Q: The target is a peptidase M10 metallopeptidase domain-containing protein from Streptomyces.

Target sequence: MTATQAAGSLTAAAVLAAGLLLSPHAAAGAAVDPAPCIRGESETRGDSSVDGKELRWEDDSKYNDPLTWANRVWSLGLVTIAADDAGSVNDLEWRDYSKADGHGGYWQGKPGVDYIYLNAYYLDGRYKDRNSRRHIAVHELGHALGLCHKPDTWASVMWTKVPDNPPTEPTHRDEANYRKLWR

Starting minibinder sequence: MSDLSQYTPEVVQALLRIARRILEEARGGAKFPISEREDATEEARERERRERYEALEALVARYDEAETPEELRDLGEDLYYFLRLLVKGRN

A: All structures and binding effects discussed here are computed predictions, not laboratory measurements.

Q: What does Q6V/D78I do to the starting binder, our first parent?

A: The binder's Gln6 hydrogen-bonds to the backbone of target Ser23. Its Asp78, in helix 3, bonds to the backbone of target Ala155 and forms a salt bridge with Arg173. The candidate scores far below the parent and cannot be placed reliably on the target. Neither hydrocarbon side chain can make those polar bonds, which may explain the drop.

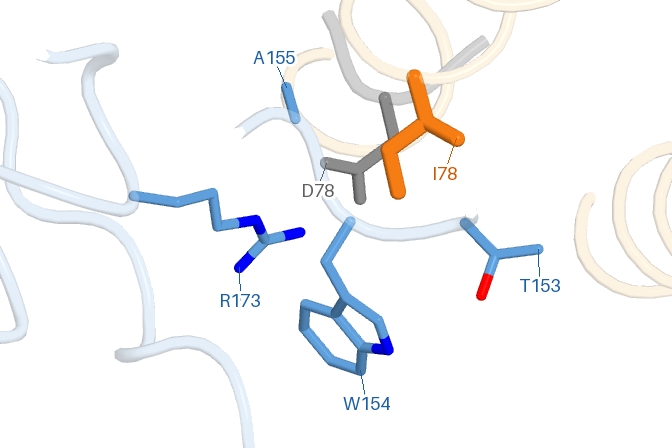
D78I overlaid on the parent's pose near target Ala155 and Arg173, with the old side chain gray, the new one orange and target residues blue. Dashes in these pictures mark polar contacts in a single prediction; the text goes by what most predictions agree on, which may be fewer bonds.

Q: What about Y80F/Y81Q, in helix 3?

A: Binder Tyr80 rests against target Gly19, Leu22 and Pro24, and binder Tyr81 against Pro24, Ala155, Trp159, Pro167 and Thr171. Predicted affinity is much lower, with no dependable binding geometry. Phenylalanine keeps a ring while glutamine gives one up in a largely nonpolar patch, so Y81Q is the likelier cause.

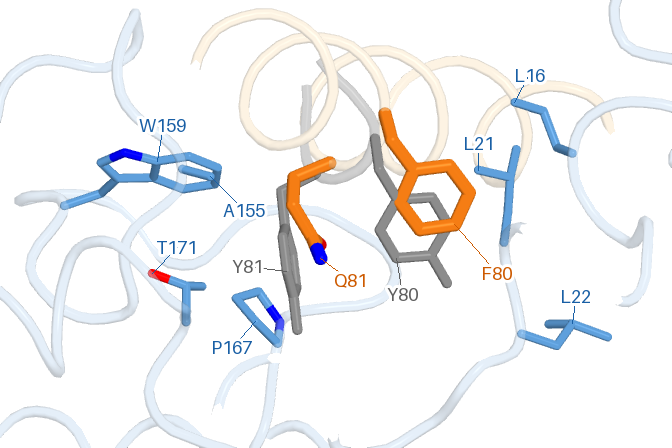
Y80F/Y81Q with target Leu22, Trp159 and Pro167.

Q: How does D3S/Q6D fare?

A: In the binder's opening loop, Asp3 only grazes target Ala27 and His172, while Gln6 bonds to target Ser23. The pair is predicted to be strongly deleterious, and the new contacts are uncertain. Aspartate is shorter than glutamine and cannot donate a side-chain hydrogen bond, so that link may be lost.

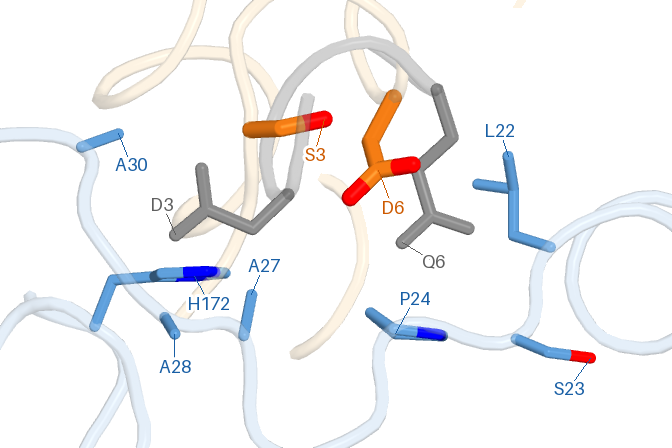
D3S/Q6D overlaid on the parent's pose near target Ser23, Ala27 and His172.

Q: And R37L/L59F?

A: The binder's loop residue Arg37 lies near the like charge of target Lys161, and its Leu59, in helix 2, touches target Thr153. This candidate scores below the parent and has no reliable placement. Removing a repulsion would normally help, so perhaps phenylalanine fits poorly, but the two effects cannot be separated.

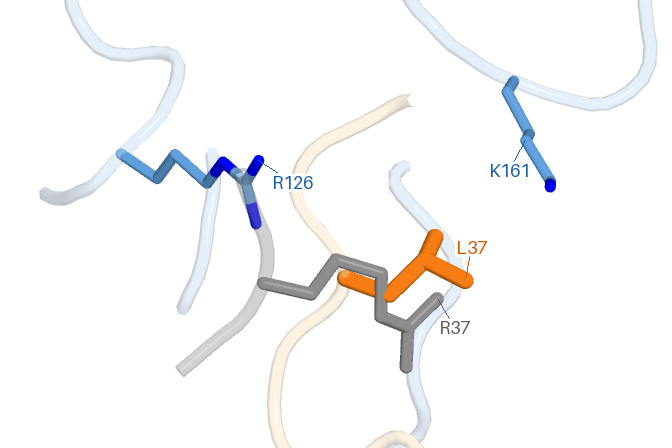
R37L beside target Arg126 and Lys161.

Q: What happens with L4V/L59R?

A: Binder Leu4, in the opening loop, lies against target Ala30 and His172, and binder Leu59 against Thr153. By the model, the candidate is far less likely to bind, and its position is unresolved. Valine has less reach and arginine adds length and charge, so either could spoil a leucine's fit.

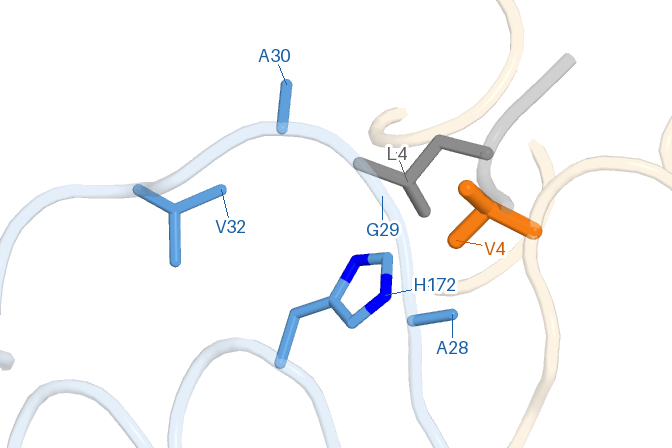
L4V near target Ala30 and His172.

Q: How about A30Y/R73A?

A: The binder's own Ala30, in a loop, just brushes target Thr4, and its Arg73, in helix 3, brushes target Ala30 and Ala31. The swaps are predicted to destabilize the complex. No trustworthy arrangement emerges, and such faint contacts do not explain the loss.

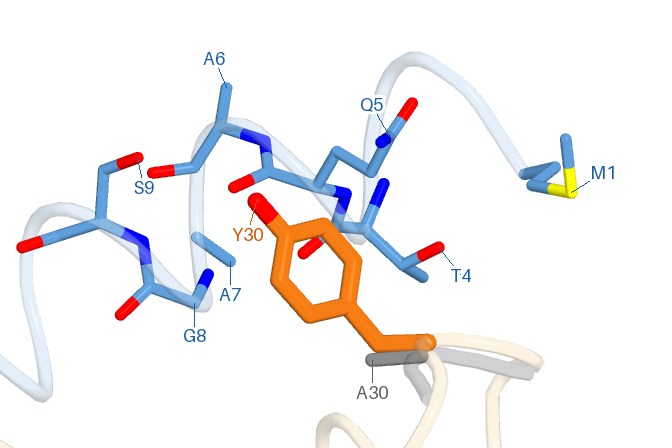
A30Y overlaid on the parent's pose near target Thr4 and Ala7.

Q: What does Q6I/E77W do?

A: Binder Gln6 has its bond to target Ser23, while binder Glu77, in helix 3, touches target Ala155 and hydrogen-bonds to His172. Predicted affinity is far lower, with the geometry left in doubt. Lost polar bonds or the bulk of tryptophan could be responsible.

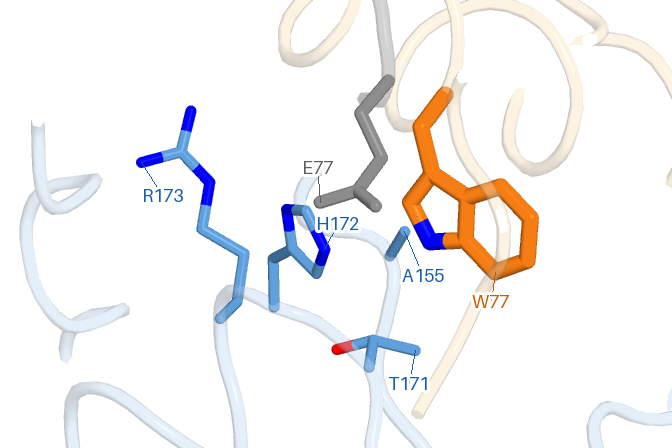
E77W with target Ala155 and His172.

Q: And D3E/V87L?

A: Both are in binder loops, with Asp3 skimming target Ala27 and His172, and Val87 meeting target Val15 and Leu16. The candidate scores far below the parent and finds no clear binding position. Each swap adds just one carbon, and the contacts offer no clear reason for so large an effect.

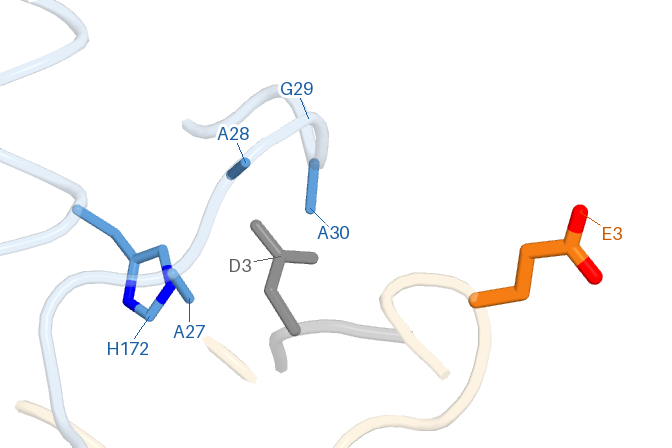
D3E overlaid on the parent's pose near target Ala27 and His172.

Q: What comes of L83K/L85G?

A: In binder helix 3, Leu83 touches target Val15, and Leu85 sits against target Asp152, Trp159 and Pro163. The pair is predicted to destabilize the complex greatly, leaving no reliable contacts to inspect. Lysine brings charge to a nonpolar contact, while glycine removes a side chain and may loosen the helix.

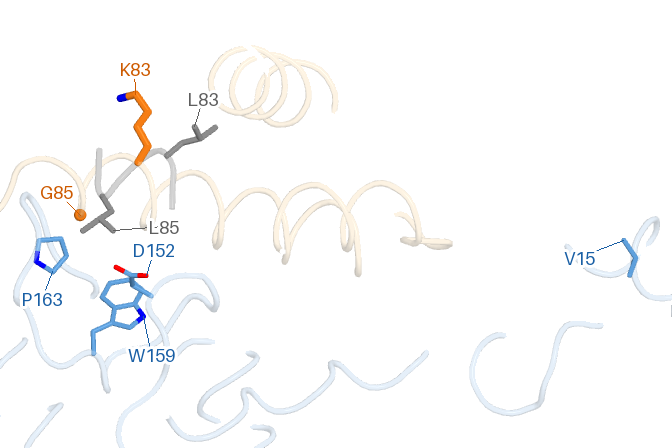
L83K/L85G with target Val15, Asp152, Trp159 and Pro163.

Q: How does Q6D/Y81M compare?

A: Binder Gln6 bonds to target Ser23, and binder Tyr81 covers the patch around target Trp159 and Pro167. The candidate is predicted to be deleterious, with an uncertain placement. It loses less than Y80F/Y81Q, so nonpolar methionine may replace the ring better than glutamine, though the accompanying swaps differ.

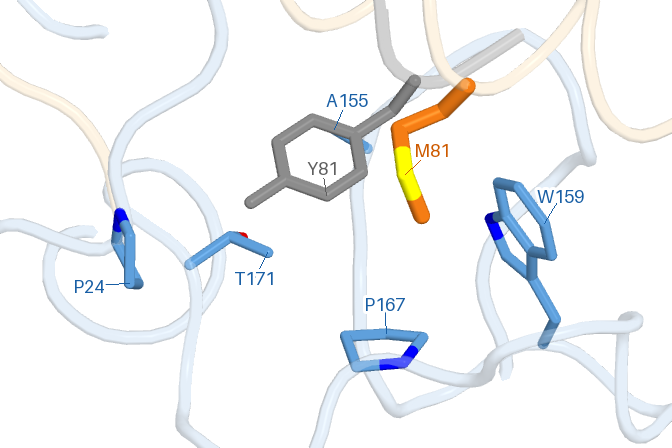
Y81M among target Ala155, Trp159 and Pro167.

Q: What about D74L/R90G?

A: The parent is still the starting binder, whose Asp74, in helix 3, touches target Val32, and whose loop residue Arg90 has no lasting contact. Predicted affinity is much higher, and this candidate becomes the parent.

Binder Leu74 keeps the Val32 contact. The binder shifts, bringing its Asp78 against target Trp154 and Arg173. Its Glu77 loses the bond to target His172, and its Tyr81 and Leu85 leave target Thr171 and Pro163, respectively. Leucine probably suits a valine neighbor better than a charged group does, but R90G may also contribute.

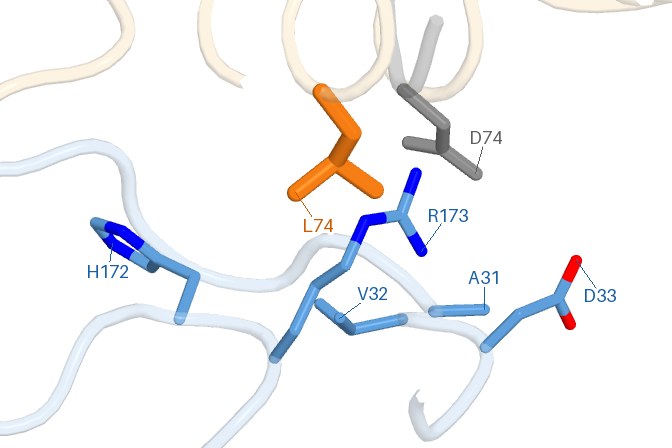
D74L near target Val32, Asp33 and Arg173.

Q: What does I22L/L85M do?

A: The parent's Ile22, in helix 1, touches target Thr11, and its Leu85 now touches only target Asp152. The pair is predicted to be beneficial and is carried forward. The binder moves again: its Leu22 has no stable contact, while its Met85 reaches target Asp152, Trp159 and Pro163. Methionine's longer, flexible chain plausibly fits this surface better, although it is not tested alone.

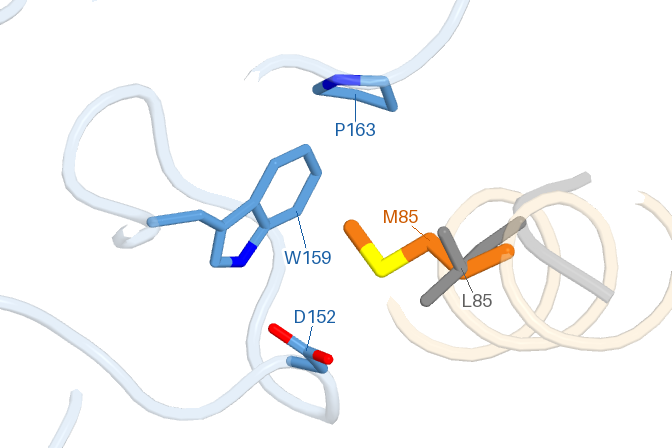
L85M with target Asp152, Trp159 and Pro163.

Q: And A66V/E70R?

A: Neither the binder's loop residue Ala66 nor its Glu70, in helix 3, consistently touches the target. The candidate scores above the parent and replaces it. Binder Arg70 forms a salt bridge with target Asp33, while Val66 still makes no lasting contact, suggesting that the charge reversal matters more.

The binder also shifts. Its Leu74 gains target Asp33, its Glu36 backbone bonds to target Arg126, and its Arg37 nears that same positive residue. Its Met1, Ser2 and Leu74 lose interactions with target His172.

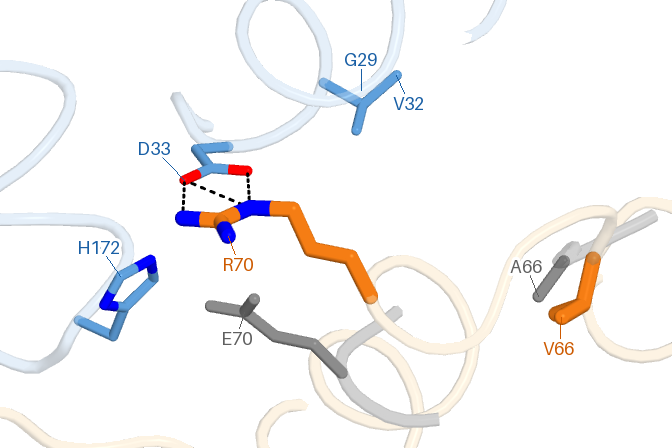
A66V/E70R with target Val32 and Asp33.

Q: How does D78Y/M85F fare?

A: The parent's Asp78 touches target Trp154, bonds to the Ala155 backbone and pairs with Arg173. Its Met85 lies on target Trp159 and Pro163. By the model, this candidate is much less likely to bind, and its geometry is unreliable. Tyrosine cannot keep the salt bridge, and either new ring may crowd the interface.

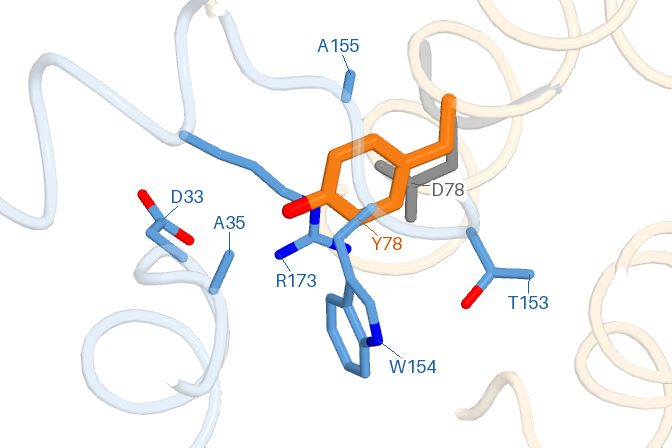
D78Y overlaid on the parent's pose near target Trp154, Ala155 and Arg173.

Q: What happens with R70K/Y81Q?

A: Binder Arg70 pairs with target Asp33, and binder Tyr81 contacts target Ala155, Trp159, Pro167 and Thr171. The candidate scores far below the parent and is dropped. Lys70 keeps the salt bridge with less packing, but Gln81 retains only Ala155 and Trp159.

As the binder shifts, its Arg62 gains contacts with target Thr153, its Leu74 trades target Val32 for His172, and its Arg84 loses a bond to the backbone of target Pro166. Since the charge pair survives, the missing ring is the likelier cause.

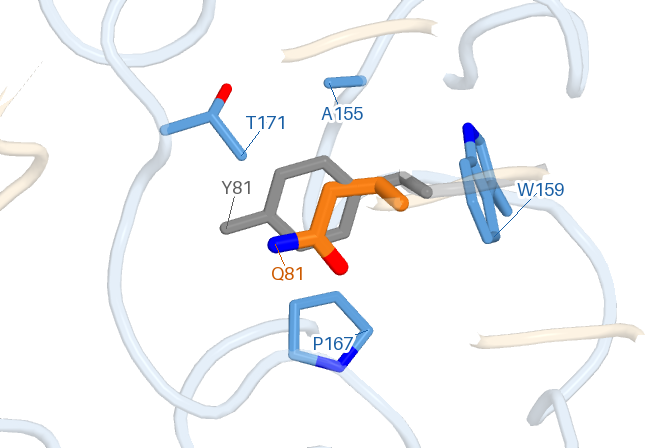
Y81Q with target Ala155, Trp159, Pro167 and Thr171.

Q: Which design is best overall?

A: The one carrying I22L/A66V/E70R/D74L/L85M/R90G. Its predicted affinity is far higher than the starting binder's, and its interface is modelled with confidence.

Final sequence: MSDLSQYTPEVVQALLRIARRLLEEARGGAKFPISEREDATEEARERERRERYEALEALVARYDEVETPRELRLLGEDLYYFLRMLVKGGN

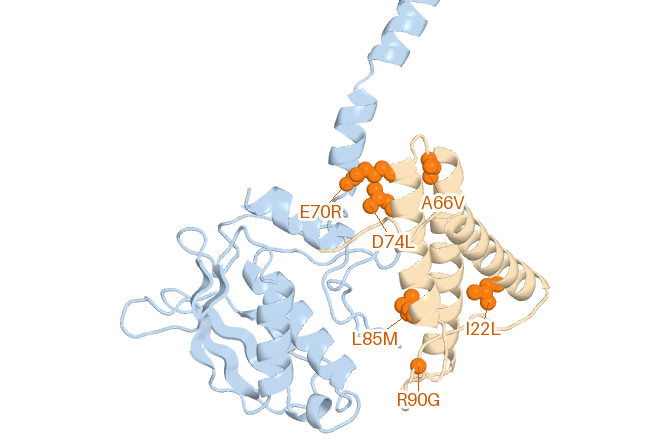
The final complex, with the target pale blue, the binder pale orange and side chains that differ from the start as orange spheres.

Q: What does this target want from a binder?

A: The predictions favor an interface built mainly on binder helix 3. They favor a positive side chain at position 70 for target Asp33, leucine at 74 for Val32, and aspartate at 78 for Arg173 and the Ala155 backbone. Around target Trp159 and the nearby prolines, they favor tyrosine at 81 and flexible, nonpolar methionine at 85. Binder Glu77 and Arg84 add hydrogen bonds to the target backbone, while binder Leu4 and Leu59 rest on target His172 and Thr153, respectively.

The predictions disfavor candidates that lose the charge at 78 or the ring at 81, place tryptophan at 77, put glycine or phenylalanine at 85, or replace binder Gln6 or Leu59. Every swap comes paired with another, so each single-position preference remains an inference.